Q: What are the target and the starting design, and how does one sit on the other?

A: The target is a STAS domain-containing protein from Thiomicrospira, possibly just one domain of it: MSSQVTLPENLTIHHINDHFAELKQSILSENENLVFDAGQIDSIDTSGLQMLLALVENLKSREVSFNWQNVNSTLKDNALNIGLVSQLQLQ

The starting design is a largely helical minibinder of 82 residues: MTREELIEKARRLAEKIRASKAKRLSPELAREFREFVENLKEYFGEEELENNYPVPSIERYEKNAKLAIGFLEKMAYHLAQQ

Predicted starting complex, target first:
Amino acid sequence: MSSQVTLPENLTIHHINDHFAELKQSILSENENLVFDAGQIDSIDTSGLQMLLALVENLKSREVSFNWQNVNSTLKDNALNIGLVSQLQLQ
Amino acid sequence: MTREELIEKARRLAEKIRASKAKRLSPELAREFREFVENLKEYFGEEELENNYPVPSIERYEKNAKLAIGFLEKMAYHLAQQ
């Protein structure tokens, strides 16, 4: 059974410390296929993208596979603008 | 290094990187960036830093000036909130 991690609505500098420890703990408890649900993301800035990158690098270092669900234009456009689409595996 | 000194260093380095208008860090700026990260490790402790702040690999920041600026501004913001 794959595990789903639902990303919060606001992934910005003002909220990132509220989310990072919790999300990191969620992915550390999983050793199999993981799905990031991006459907609720309403705002994201460079701090949010850095958090996502750190989570993805953790998964890759432990050879845990992952994929994305409900990727919207907010996430994709911001990742493209900073050059992280490939690193985050966002097509 | 004190909290205030770290804040100032982060902001000044972000300004230098922005002024360079380059897509990636020059060797000099990359060296300054690595030094800043080491100063953060000394200030927070490596475990505290890794557990509470998203710090991707240093090579990623050296190859992406926008990401490096974002990291520096994020750290200055969080340090100022303490």

All structures and outcomes here are computed rather than measured, with each effect resting on how a predicted interface is rated. The starting design has no reliable placement on the target, so none of its contacts can be trusted.

Q: What does the first trial, E73M, do?

A: It replaces Glu73, in the binder's fifth helix and without a known partner, with an uncharged, flexible methionine. The variant ranks lower than the start. Its placement is just as uncertain, so contacts cannot explain the drop, and Glu73 stays.

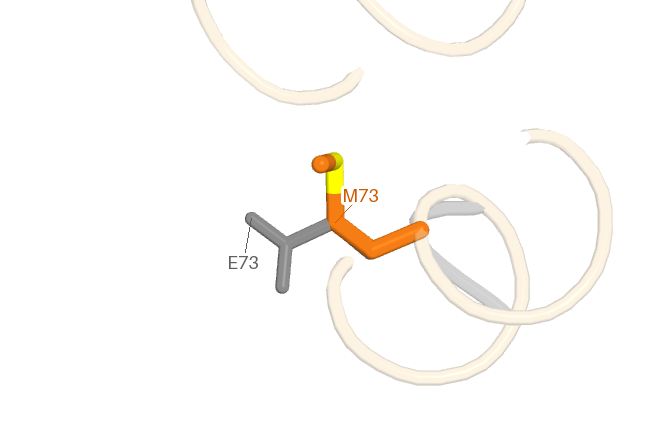
E73M, with the old binder laid onto the new pose and no target residue near enough to draw; close-ups show old side chains in gray, new ones in orange and target residues in blue. These views use one predicted model apiece and draw its polar contacts as dashes; the description keeps to bonds found in a majority of the models.

Q: What about N51D, S57N and H78Y together?

A: The binder's Asn51 is in the third helix, Ser57 in the following loop and His78 in the fifth helix, all without dependable contacts. The combination is predicted to bind more weakly. It still finds no settled position, and the loss cannot be assigned to any one replacement.

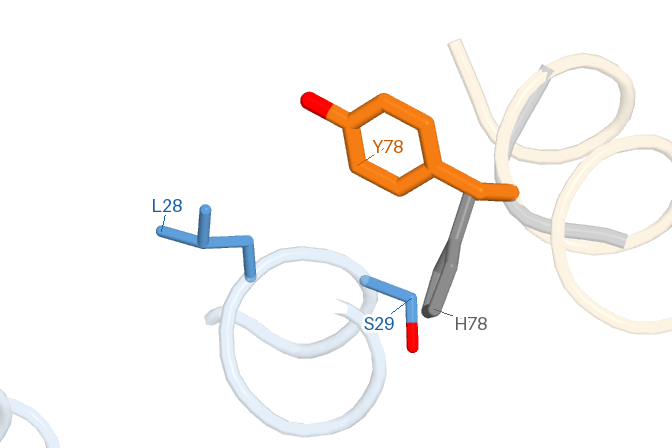
H78Y, with the old binder laid onto the new pose, near target Leu28 and Ser29.

Q: How does Y77M fare?

A: It removes the aromatic ring of the binder's Tyr77, another fifth-helix residue with no established partner. This comes out behind in the prediction. The docking remains too uncertain to show why, and the starting design is kept.

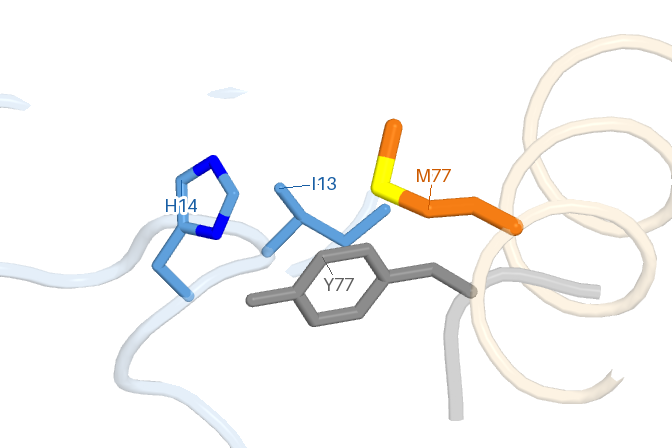
Y77M, with target Ile13 and His14.

Q: And E50W?

A: Glu50, in the binder's third helix, has no reliable contact and becomes a bulky tryptophan. Predicted affinity is about the same. The large ring does not give the binder a definite place to sit, and it is not carried forward.

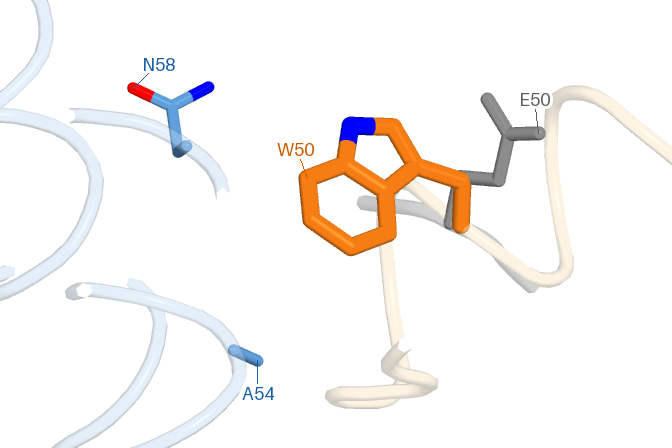
E50W, with target Ala54 and Asn58.

Q: What happens with K74L?

A: Lys74, in the binder's fifth helix and likewise without a known partner, becomes leucine. The variant is predicted to bind more tightly and becomes the best design so far. A credible pose now appears, with Leu74 resting against the target's Ile16 and Ser47. Leucine probably suits this spot because it can bury itself beside an isoleucine, whereas lysine would have to pull a charge out of water.

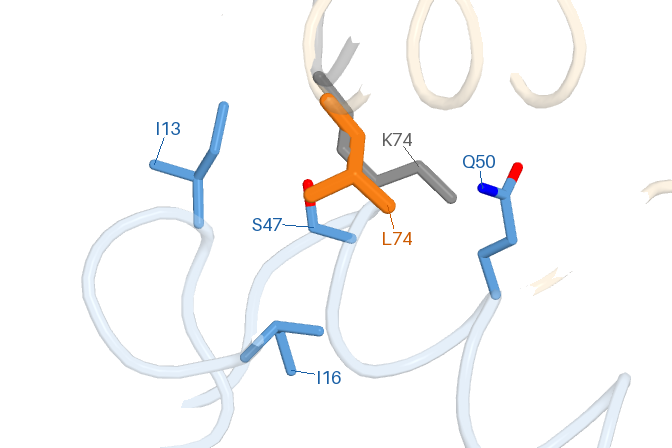
K74L, with target Ile13, Ile16, Ser47 and Gln50.

Q: What do P54V and L67E do to that design?

A: The binder's loop residue Pro54 lies against target Phe20 and Gln50, while Leu67, in the fifth helix, meets target Gln50, Ile82 and Leu84. With both replaced, the design ranks far lower and is set aside. It no longer docks reliably. A charged glutamate facing isoleucine and leucine is a plausible cause, as is losing the proline's hold on the loop's shape, but this trial cannot separate them.

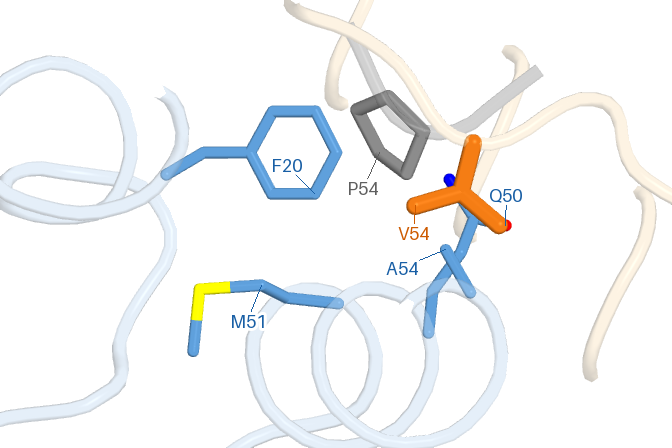
P54V, with the variant laid onto the earlier design's pose, beside target Phe20, Gln50, Met51 and Ala54.

Q: What about V55M with R60T?

A: The binder's Val55 is a loop residue with no consistent target contact. Arg60, in the fourth helix, leans on target Leu53 and Gln87 and forms a salt bridge with Glu57. The pair is predicted to bind far better, and this is now the best design so far.

Met55 only grazes target Ala54, Thr60 hydrogen-bonds to Glu57, and the binder's Tyr53 gains contact with target Asn17. A short polar side chain may let the binder settle more comfortably while still engaging the glutamate, although neither replacement can take the credit alone. A salt bridge is evidently not essential here.

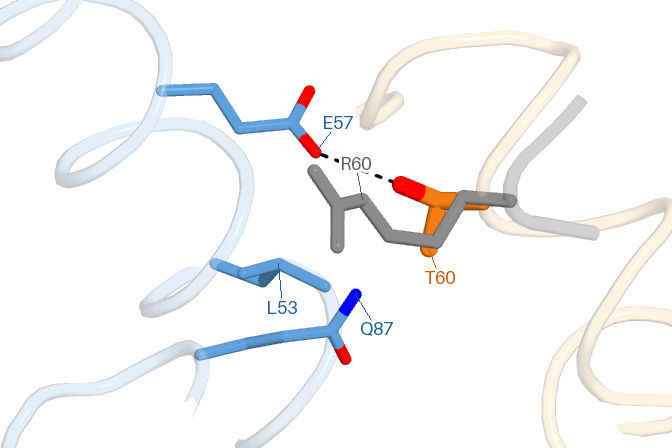
R60T, with target Leu53, Glu57 and Gln87.

Q: How does P56Y turn out?

A: Pro56, in the same binder loop, sits against Gln50, Leu53 and Ala54 on a target helix. With tyrosine there, predicted affinity is much lower, so the proline stays. Tyr56 still reaches Leu53 and Ala54 but not Gln50, and target Glu57 loses its hydrogen bonds to the binder's Thr60 and the backbone of Ser57. The ring is probably too large for the space and pushes the neighbouring residues away.

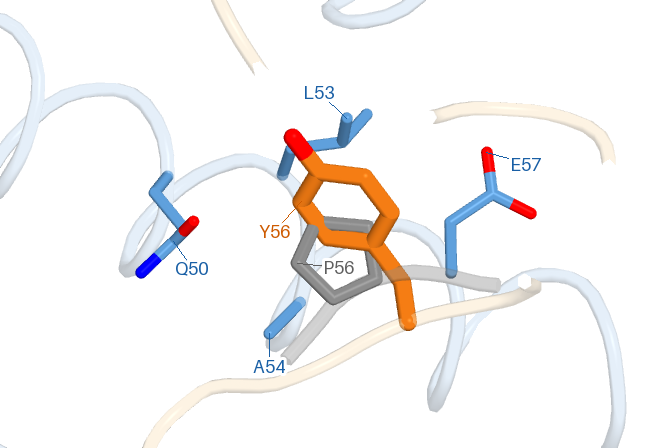
P56Y, with target Gln50, Leu53, Ala54 and Glu57.

Q: And M55F, next door?

A: The binder's Met55 makes only glancing contact with target Ala54. The phenylalanine version is predicted to bind worse and is dropped. Phe55 touches Ala54 just as lightly, while the binder's Leu74 loses contact with target Ser47. The rigid ring may shift the binder a little, though the local contacts do not explain the result.

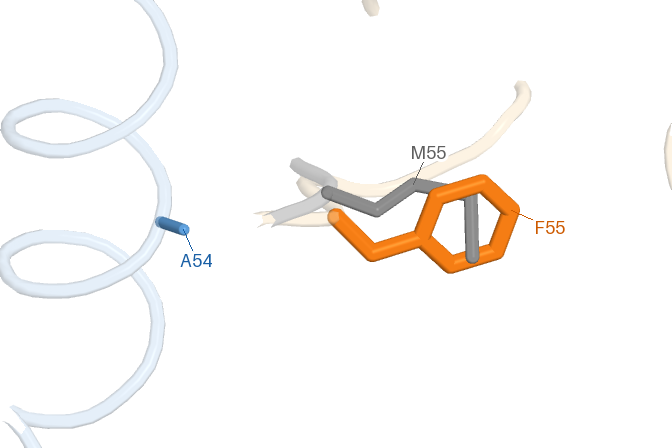
M55F, with target Ala54.

Q: What does P56V do?

A: It puts a small, branched side chain in place of the binder's Pro56, which touches target Gln50, Leu53 and Ala54. This comes out ahead in the prediction and takes over as the best design so far. Val56 keeps Leu53 and Ala54 and exchanges Gln50 for Glu57. The binder's Pro54 also gains target Ile16, while Tyr53 loses target Asn17. Taken with the tyrosine result, this suggests a site suited to compact nonpolar residues, with valine fitting better than proline.

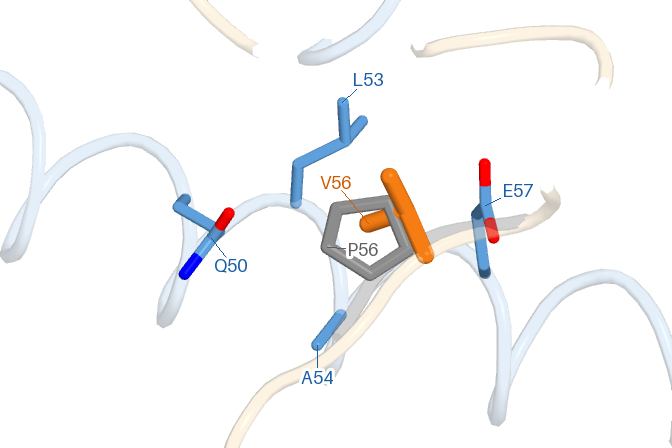
P56V, with target Gln50, Leu53, Ala54 and Glu57.

Q: What about N51R, F71M and Q81E together?

A: The binder's Asn51 brushes target Phe20, Ala21 and Lys24. In the fifth helix, Phe71 rests on target Gln50, and Gln81 has no lasting contact. The variant ranks about level with the best design so far and is not kept. Arg51 skims Phe20 and Lys24, Met71 still meets Gln50, and Glu81 just reaches target Asn17. These positions may be tolerant, although opposing effects could also cancel.

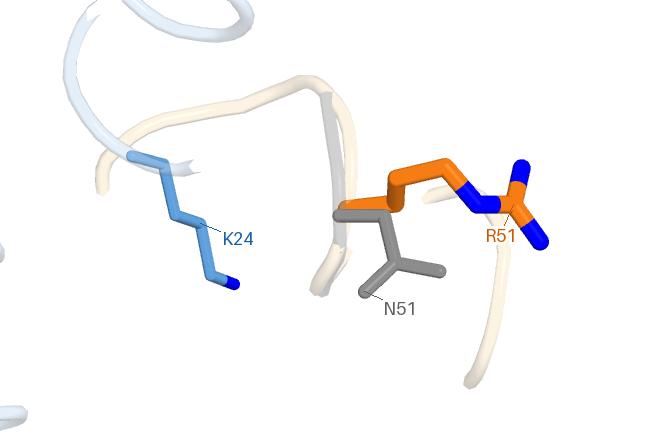
N51R, with target Lys24.

Q: And E50R, L67Y and L74K?

A: The binder's Glu50 hydrogen-bonds through its backbone to target Lys24, Leu67 contacts Gln50 and Ile82, and Leu74 contacts Ile16 and Ser47. The combination is predicted to bind much more weakly, so all three stay as they are. The binder loses its defined position. Restoring Lys74 undoes the replacement that first gave a pose, making it a likely contributor. Tyr67 might also crowd its site, and Arg50 might repel Lys24, but their shares are unknown.

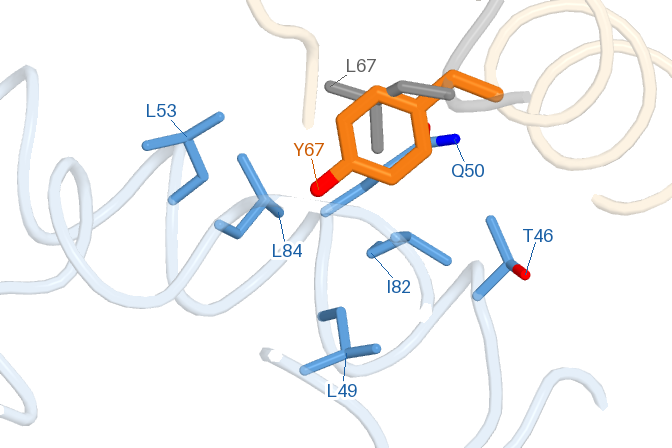
L67Y, with target Thr46, Leu49, Gln50, Leu53, Ile82 and Leu84.

Q: What comes of Y77F?

A: The binder's Tyr77 lies against target Ile13 and His14, both in a loop, and hydrogen-bonds to His14. Removing its hydroxyl leaves predicted affinity essentially unchanged, and the tyrosine is retained. Phe77 loses the hydrogen bond but still covers both residues. The ring seems to do the useful work, perhaps because the hydrogen bond merely replaces one with water.

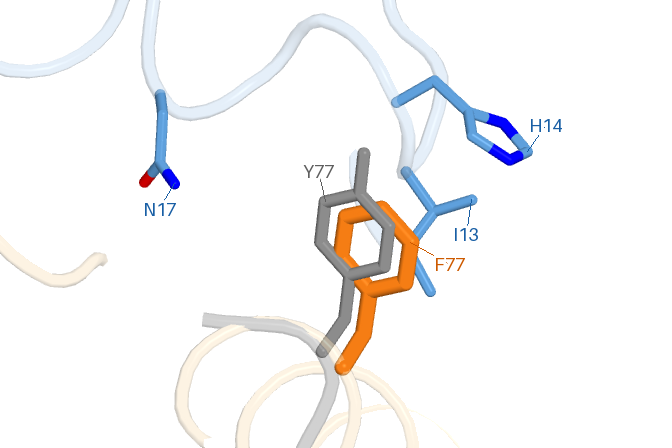
Y77F, with target Ile13, His14 and Asn17.

Q: How about E73D?

A: It shortens the binder's Glu73, which is only just within reach of target Ile13, and keeps the charge. The two designs come out about even in the prediction, so Glu73 remains. Asp73 makes the same faint contact, as might be expected at the edge of an interface.

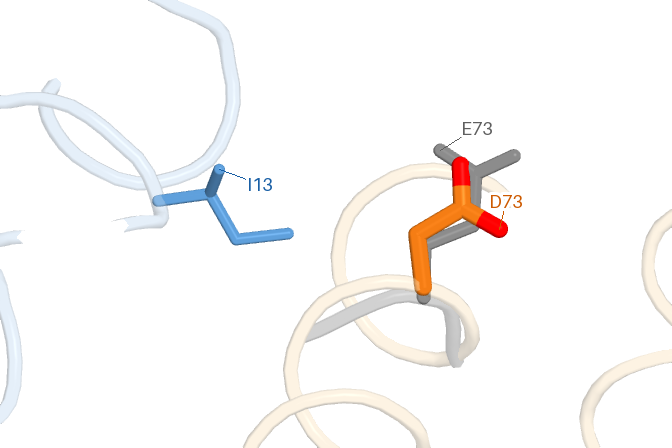
E73D, with target Ile13.

Q: What happens when F71Y, Y77F and H78Q are combined?

A: All lie in the binder's fifth helix. Phe71 rests on target Gln50, Tyr77 covers Ile13 and His14 and hydrogen-bonds to the latter, and His78 both touches and hydrogen-bonds to Asn17. The variant ranks higher, and all three replacements enter the best design so far.

Tyr71 has only slight contact with Gln50, Phe77 keeps both partners without the hydrogen bond, and Gln78 keeps both interactions with Asn17. The binder's Leu67 also picks up target Leu84. Since Y77F alone makes little difference, the gain probably involves one or both of the others. Glutamine's flexible amide may pair well with asparagine, but its effect is not isolated.

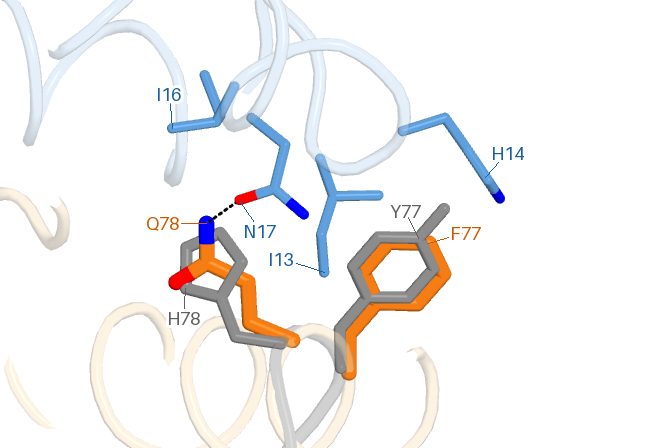
Y77F and H78Q, with target Ile13, His14, Ile16 and Asn17.

Q: And Q78K?

A: The binder's Gln78, which touches and hydrogen-bonds to target Asn17, becomes a longer, positively charged lysine. Predicted affinity is lower, and the glutamine stays. Lys78 preserves both interactions, but the binder's Leu74, one helical turn away, loses Ile16 and Ser47. Accommodating the lysine may move the helix enough to lift that leucine off the target.

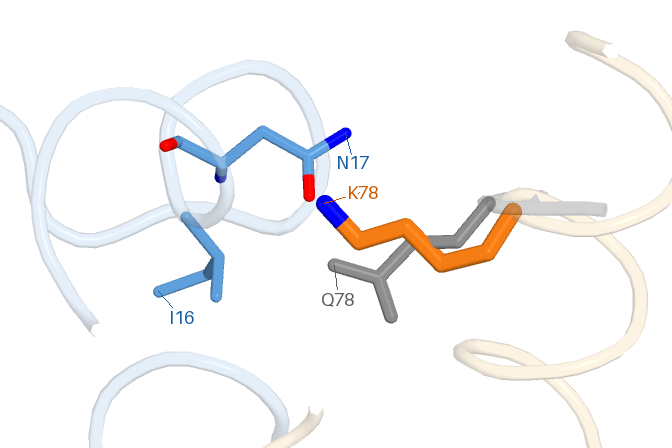
Q78K, with target Ile16 and Asn17.

Q: Which design is best overall?

A: It is the one carrying V55M, P56V, R60T, F71Y, K74L, Y77F and H78Q: MTREELIEKARRLAEKIRASKAKRLSPELAREFREFVENLKEYFGEEELENNYPMVSIETYEKNAKLAIGYLELMAFQLAQQ

It is predicted to bind far more tightly than the start, and its modelled interface is confident.

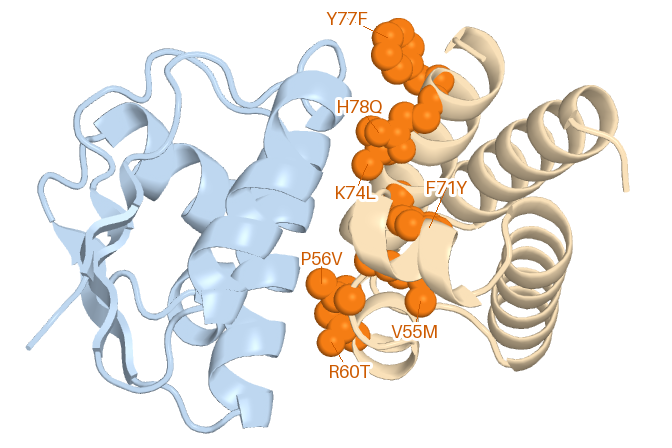
The whole final complex, with the target in pale blue, the binder in pale orange and side chains that differ from the start as orange spheres.

Q: So what does this target want from a binder?

A: The predictions favor nonpolar contacts along the binder's fifth helix: leucine at 74 against target Ile16 and Ser47, leucine at 67 against Gln50, Ile82 and Leu84, and an aromatic ring at 77 over Ile13 and His14. In the loop they favor compact residues, with Pro54 against target Ile16, Phe20 and Met51, and Val56 against Leu53, Ala54 and Glu57.

Hydrogen bonds complete the modelled interface. Binder Gln78 pairs with target Asn17, Thr60 and the Ser57 backbone with Glu57, and Tyr61 and the Pro54 backbone with Gln50. Binder Asn64 reaches the backbone of target Ile82, and the Glu50 backbone reaches Lys24. Of these residues, Thr60 and Gln78 are favored only as parts of combinations.

The predictions argue against bulky rings at binder positions 55 and 56 and against lysine at 74 or 78. Replacing Pro54 or Leu67 also looks risky, though the evidence comes only from combined replacements.